# Varying a Nanobody Against Pyridoxamine 5'-Phosphate Oxidase

This site on an actinomycete pyridoxamine 5'-phosphate oxidase mixes aromatic and aliphatic side chains with basic residues and exposed loop backbone. A binder must cover the hydrophobic surface without burying polar groups that then lack partners.

Target sequence: MALSVAEREQFLAEPHIGALSVTERPDRAPLTVPLWYQYTPGGELWVRTAPGSRKMKAIDAAGRFGLLAQRATPTVRYVSVEGPVTRTEPDTPERAREMAARYLPEEKVDGYLEFERTQMAEHIVVFLRPEHWLSLDMGTV

Starting nanobody: QLQLVESGGGLVQAGGSMRLSCAASRNSEFSYVGWHRQAPGKQRELVAKIYDDSISYADSVKGRFTISRDNTKNTVYLQMNSLKVEDTAVYYCAALAIDLYGLYWGQGTQVTVSS

This is the structural model for those sequences.
Amino acid sequence: MALSVAEREQFLAEPHIGALSVTERPDRAPLTVPLWYQYTPGGELWVRTAPGSRKMKAIDAAGRFGLLAQRATPTVRYVSVEGPVTRTEPDTPERAREMAARYLPEEKVDGYLEFERTQMAEHIVVFLRPEHWLSLDMGTV
Amino acid sequence: QLQLVESGGGLVQAGGSMRLSCAASRNSEFSYVGWHRQAPGKQRELVAKIYDDSISYADSVKGRFTISRDNTKNTVYLQMNSLKVEDTAVYYCAALAIDLYGLYWGQGTQVTVSS
């Protein structure tokens, strides 16, 4: 059954692995990639990404993207949102830590942040306003 | 748990070629895969990486080394051509497995380039 407003927002606030979707070419299915995301009920959803990445180029061109979060237990459930990008900001150490702490065990956060800072690309933060929602709880299957 | 196992190292003459492999013990979503190396008495340094579909190389290996991956085999490769004595090091693979919530390292494979 579909989730209530409170239920879908609460589900999206949990640290599920997100599936980002974004139109890249009108003659192709959307680009779809996994990523970490942050969401607070009533607010905007945000992701961190490299500005030169394929996904970011597609987001810039489309001006919007979608994100699916799901789980298999205790019941099969998903929430999908899509909407416009409202702003893009430079990354900060605070946002990098917030995202890492959301998904990683506490003891791994510092090591991951150091590896990300020294070995991976610089990041930007991209905000999405959730405009269109789709949600379902399928129960135990 | 994910395990990364490097193979393909050994002794090679300068000017020669060698291909390293890094096999993952399970299929996973890797947002980062890379090769790093550590020569005796030196810090570990990046050699080549794939991050968000972008490939990059350390300046010292550009044009000589090629990173690639085969998702059907859960394997990352480093093709090393025109090897030099200064390429002698232990080579490690690293991967960020987003769906396993972690950064993983292999135990390394020795590459020795003789003059």
């Amino acid at each position: 059954m579909a989730l209530s407003v409170a239920e879908r927002e609460q589900f999206l606030a949990e640290p599920h692995i997100g599936a980002l979707s974004v139109t890249e070419r009108p003659d192709r299915a959307p680009l779809t990639v996994p990523l970490w995301y942050q969401y607070t009920p009533g607010g905007e959803l945000w992701v961190r990404t490299a500005p030169g990445s394929r996904k970011m180029k597609a987001i810039d061109a489309a001006g919007r993207f979608g994100l699916l979060a799901q789980r298999a237990t205790p019941t099969v459930r998903y929430v999908s949102v899509e909407g416009p990008v409202t702003r893009t900001e430079p990354d900060t150490p605070e946002r990098a830590r917030e995202m890492a702490a959301r998904y990683l065990p506490e003891e791994k956060v510092d090591g991951y942040l150091e590896f990300e800072r020294t070995q991976m690309a610089e990041h930007i933060v991209v905000f999405l306003r959730p405009e269109h929602w789709l949600s379902l709880d399928m129960g135990t299957v | 748990q994910l395990q990364l196992v490097e193979s393909g190292g050994g002794l090679v003459q300068a000017g020669g070629s060698m291909r390293l492999s890094c096999a993952a013990s399970r299929n996973s979503e890797f947002s980062y895969v890379g090769w790093h190396r550590q020569a005796p008495g030196k810090q570990r340094e990046l050699v080549a990486k794939i991050y968000d579909d972008s490939i990059s190389y350390a300046d010292s290996v550009k044009g000589r080394f090629t990173i690639s991956r085969d998702n059907t085999k859960n394997t990352v490769y480093l093709q090393m051509n025109s090897l030099k004595v200064e390429d002698t090091a232990v080579y490690y693979c690293a991967a960020l497995a987003i769906d396993l919530y972690g950064l993983y390292w292999g135990q390394g494979t020795q590459v020795t380039v003789s003059s």

Numbering runs sequentially along each chain and follows no antibody scheme. All structures and outcomes come from prediction, with nothing measured in the laboratory. Each trial is compared with the parent sequence, the best design up to that point.

## Leu96→Phe

Leu96→Phe, in CDR3, is predicted to improve binding. Leucine touches target Tyr112, whereas phenylalanine also reaches target Trp36 and Met120. The larger ring probably fills this hydrophobic space better, and it is carried forward.

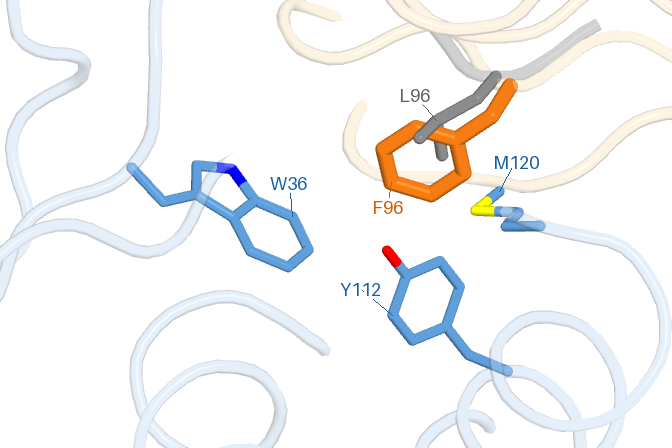
Leu96→Phe, with the old side chain gray, the new one orange, and target Trp36, Tyr112 and Met120 blue. Throughout, dashed lines are the polar contacts of just the one model drawn; some don't hold up in repeat predictions, and the text doesn't count them.

## Tyr101→Val/Leu103→Tyr

Tyr101→Val/Leu103→Tyr ranks far worse and is dropped. In the parent sequence, Tyr101 rests against target Ile17 and Tyr103, and Leu103 against target Phe115. The variant cannot be placed reliably, so lost reach at 101 and crowding at 103 are only possibilities.

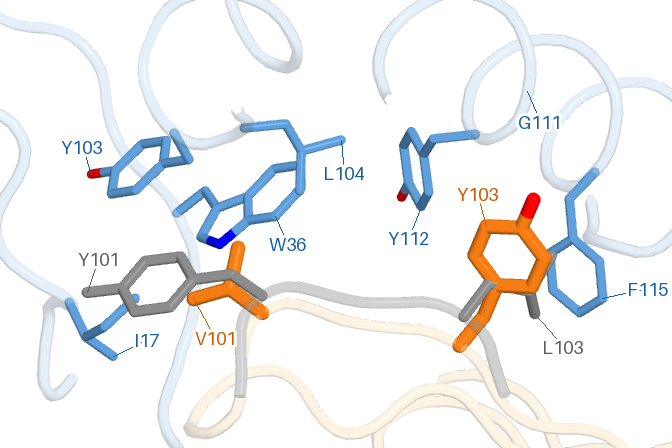
Tyr101→Val/Leu103→Tyr near target Ile17, Tyr103 and Phe115.

## Tyr32→Arg/Phe96→Arg

Tyr32→Arg/Phe96→Arg is predicted to be strongly deleterious. The original rings together cover target Trp36, Tyr112, Phe115 and Met120. No dependable complex emerges, plausibly because burying two positive charges there is costly. Both rings stay.

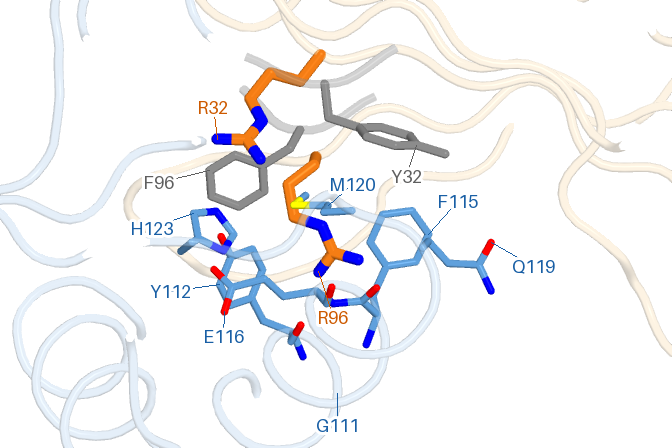
Tyr32→Arg/Phe96→Arg overlaid on the parent pose, near target Tyr112, Phe115 and Met120.

## Lys49→Glu/Tyr51→Ile

Lys49→Glu/Tyr51→Ile comes out far behind in the prediction and is discarded. Binder Lys49 donates a hydrogen bond to the backbone of target Gln119, while Tyr51 contacts target Met120 and Ala121 and hydrogen-bonds to His123. Neither replacement could easily reproduce those bonds, although the variant's own contacts are uncertain.

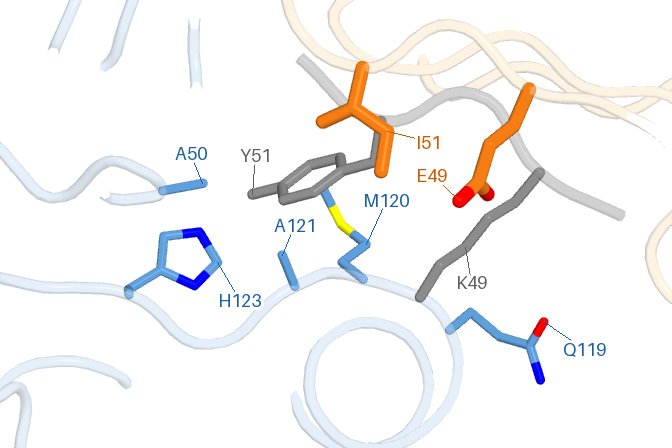
Lys49→Glu/Tyr51→Ile beside target Gln119, Met120 and His123.

## Tyr51→Met/Tyr101→Phe

Tyr51→Met/Tyr101→Phe is predicted to weaken binding greatly, so the parent sequence stands. Both positions lose a hydroxyl, including the one at 51 that can bond to target His123. Without a trustworthy structure, neither loss can be singled out.

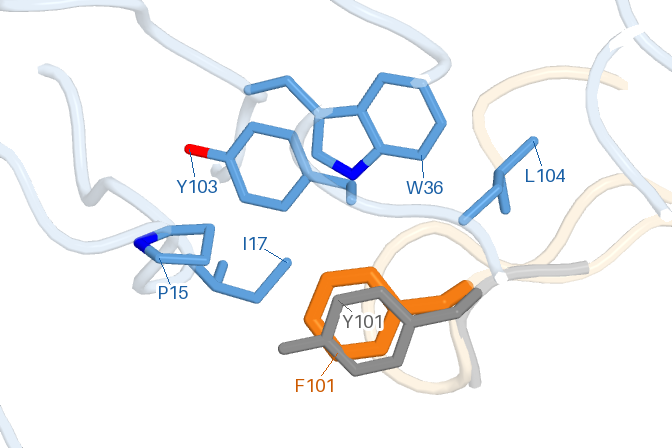
Tyr101→Phe among target Pro15, Ile17 and Tyr103.

## Tyr32→Ile/Leu103→Tyr

Tyr32→Ile/Leu103→Tyr ranks much worse and is set aside. Both original residues lean on target Phe115, and Tyr32 also meets target Met120. Shrinking one while enlarging the other may spoil their shared fit, but no reliable pose confirms this.

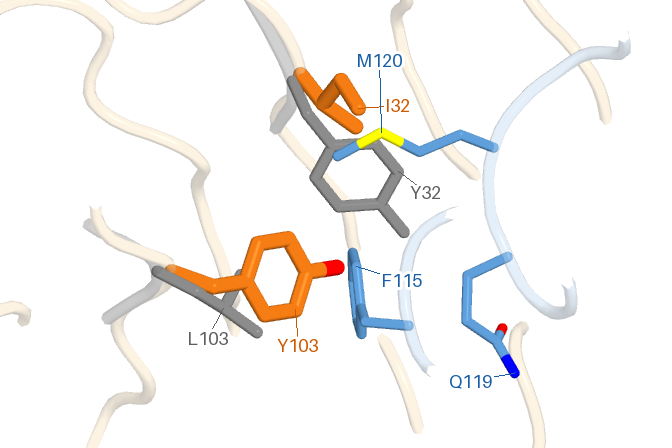
Tyr32→Ile/Leu103→Tyr overlaid on the parent pose, with target Phe115, Gln119 and Met120.

## Tyr51→Trp/Asp52→Gly

Tyr51→Trp/Asp52→Gly is predicted to impair binding severely and is not kept. Binder Asp52 lies against target Ser53 and forms a salt bridge with Lys55. Glycine cannot supply that charge, and tryptophan may fit tyrosine's place poorly. The resulting geometry is unresolved.

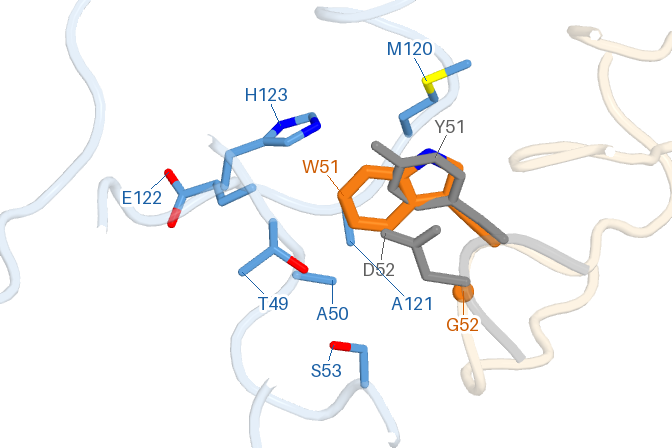
Tyr51→Trp/Asp52→Gly near target Ser53, Met120 and His123.

## Glu29→Val/Leu103→Trp

Glu29→Val/Leu103→Trp ranks worse and is dropped. Valine retains the contact with target Pro34, and tryptophan extends beyond target Phe115 to Tyr112 and Met120. Binder Asp52 gains hydrogen bonds to target Thr49 and the Ala50 backbone, while binder Phe96 loses target Met120. Tryptophan may compete with Phe96, but these mostly added contacts do not readily explain the decline.

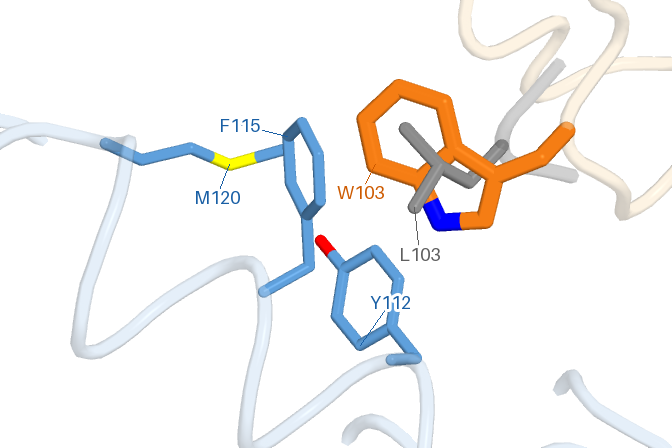
Leu103→Trp with target Tyr112, Phe115 and Met120.

## Asp53→Tyr/Leu103→Ser

With Asp53→Tyr/Leu103→Ser, the design falls far behind in the prediction and is rejected. Binder Asp53 only grazes target Arg54, whereas Leu103 sits against target Phe115. A small polar serine would cover that ring poorly, though the pose is uncertain and either replacement could be responsible.

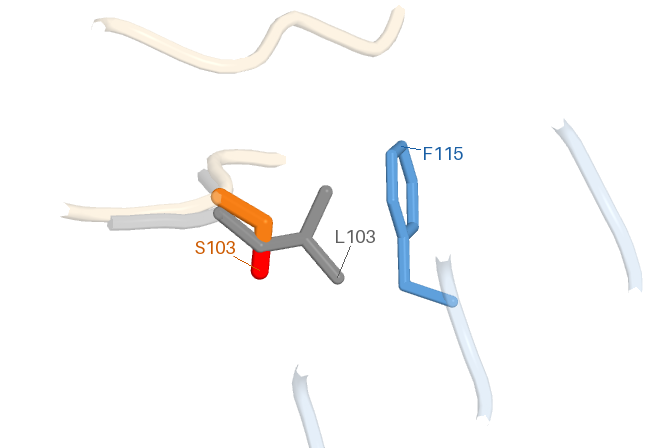
Leu103→Ser beside target Phe115.

## Phe96→Tyr/Ile98→Glu

Phe96→Tyr/Ile98→Glu is predicted to be highly deleterious, and neither is retained. Binder Ile98 nestles against target Pro34, Leu35 and Trp36, and Phe96 shares that tryptophan. Adding a carboxylate and a hydroxyl here probably carries a desolvation cost, which may explain why no convincing complex is found.

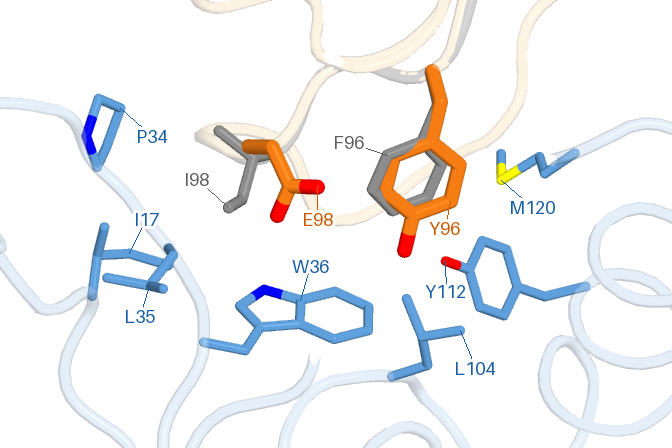
Phe96→Tyr/Ile98→Glu overlaid on the parent pose, near target Pro34, Trp36 and Tyr112.

## Phe96→Leu/Ile98→Phe

Phe96→Leu/Ile98→Phe ranks worse, leaving the parent sequence unchanged. Leu96 keeps target Tyr112 and Met120 but loses Trp36, while Phe98 adds target Ile17 to its position's existing partners. A ring at 98 apparently does not compensate for removing the one at 96.

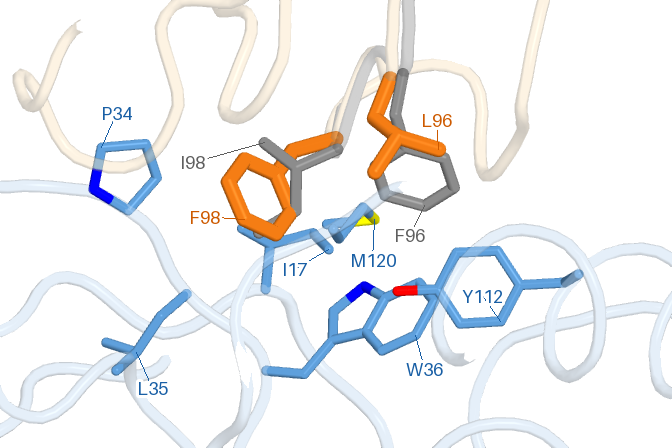
Phe96→Leu/Ile98→Phe among target Ile17, Trp36 and Tyr112.

## Tyr51→Asp/Asp52→Leu

Predicted binding weakens sharply with Tyr51→Asp/Asp52→Leu, and the pair is discarded. Leucine cannot form the salt bridge to target Lys55, and aspartate may be too short to follow tyrosine along target Met120 and Ala121. No credible pose is available to separate these explanations.

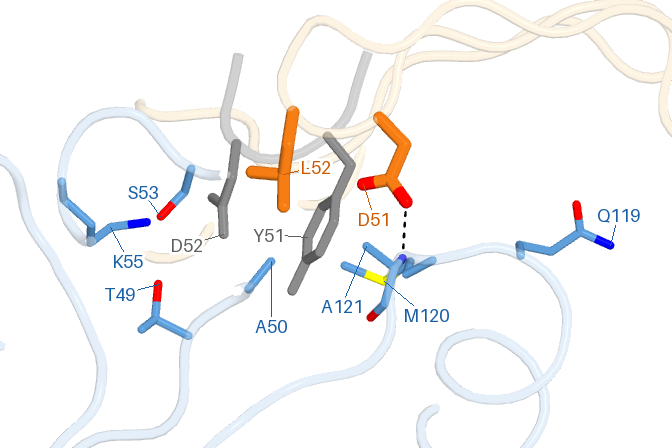
Tyr51→Asp/Asp52→Leu near target Lys55, Met120 and Ala121.

## Tyr51→Glu/Ser54→Val

Tyr51→Glu/Ser54→Val comes out ahead in the prediction. Glu51 preserves packing with target Met120 and Ala121, exchanging the His123 hydrogen bond for one to the Ala121 backbone. Val54 brushes target Gly52 and Ser53, where serine had no steady contact. Binder Asp53 gains a hydrogen bond to the backbone of target Arg54, although Phe96 loses target Met120.

Position 51 thus need not be aromatic; a long side chain with a polar tip may suffice. Neither replacement can be credited alone, and both enter the parent sequence.

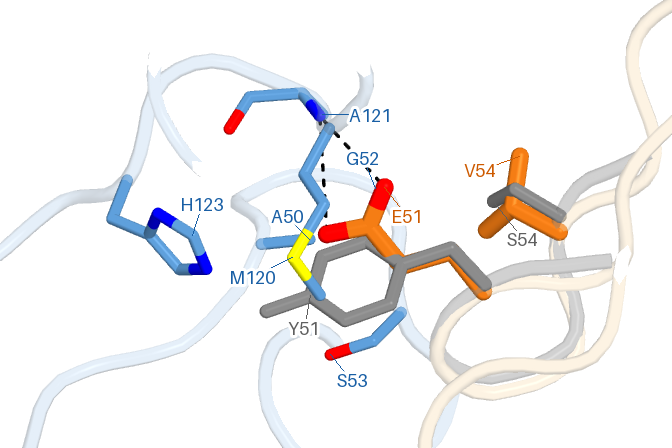
Tyr51→Glu/Ser54→Val with target Gly52, Ser53, Met120 and Ala121.

## Tyr101→Arg/Gly102→Ser

Tyr101→Arg/Gly102→Ser is predicted to be beneficial. Arginine maintains tyrosine's contacts with target Ile17 and Tyr103 and adds a hydrogen bond to the Pro15 backbone. Ser102 skims target Lys108, where glycine skimmed Leu104. Elsewhere, binder Val54 settles against target Ser53, and Glu51 loses its packing with target Ala121.

Arginine's hydrocarbon stem and polar head seem suited to this mixed surface, though serine may contribute. Both are carried forward.

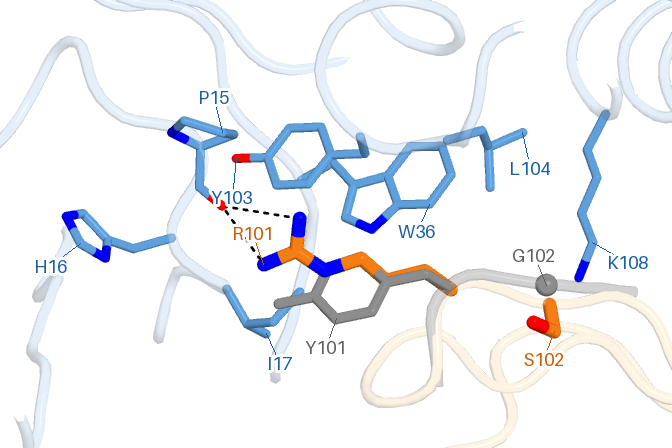
Tyr101→Arg/Gly102→Ser near target Pro15, Ile17, Tyr103 and Lys108.

## Arg101→Ile

Arg101→Ile ranks far worse, so arginine stays. Isoleucine still touches target Ile17 and Tyr103 and adds Leu104, but loses the hydrogen bond to Pro15. This single replacement suggests that a long, polar-tipped side chain matters more here than extra hydrophobic contact, consistent with the earlier valine and phenylalanine pairs.

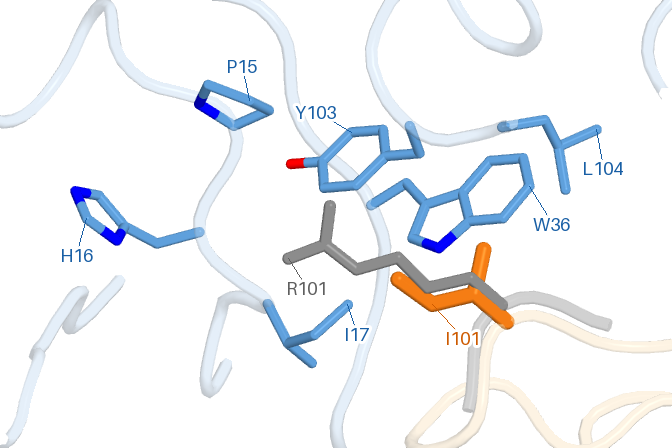
Arg101→Ile among target Pro15, Ile17, Tyr103 and Leu104.

## Leu96→Phe/Tyr51→Glu/Ser54→Val/Tyr101→Arg/Gly102→Ser

The best design in the series combines these replacements. It ranks far better than the starting nanobody, and its interface is predicted with confidence.

Final sequence: QLQLVESGGGLVQAGGSMRLSCAASRNSEFSYVGWHRQAPGKQRELVAKIEDDVISYADSVKGRFTISRDNTKNTVYLQMNSLKVEDTAVYYCAAFAIDLRSLYWGQGTQVTVSS

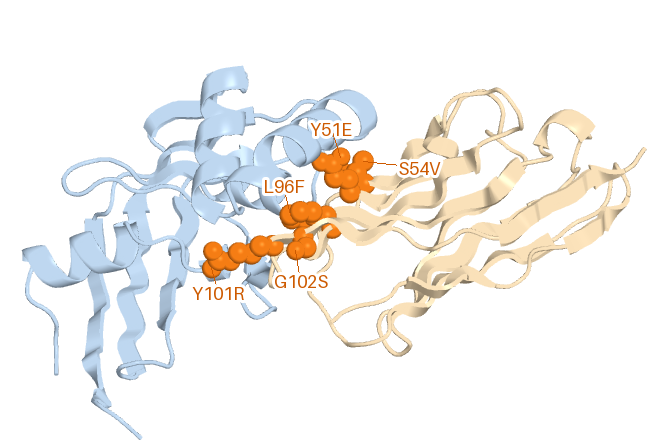
The whole final complex, with the target pale blue, the binder pale orange, and side chains that differ from the start as orange spheres.

## What this target wants from a binder

The predictions favor a hydrophobic center. Binder Phe96 meets target Trp36 and Tyr112, and binder Ile98 covers target Pro34 through Trp36. Binder Tyr32 and Leu103, with framework His36 and Trp105, surround target Phe115.

Around this center, they favor polar side chains that reach the target's backbone: binder Lys49 to Gln119, Glu51 to Ala121, Asp53 to Arg54, and Arg101 to Pro15. In the final model, Glu51 also bonds to target His123, and Asp52 pairs with target Lys55.

The clearest replacement to avoid is isoleucine at binder position 101. Paired trials also argue, less specifically, against charge at 32, 96 or 98, purely hydrophobic residues at 51, aromatic or small polar residues at 103, and loss of Lys49 or Asp52. More contacts alone do not guarantee stronger predicted binding.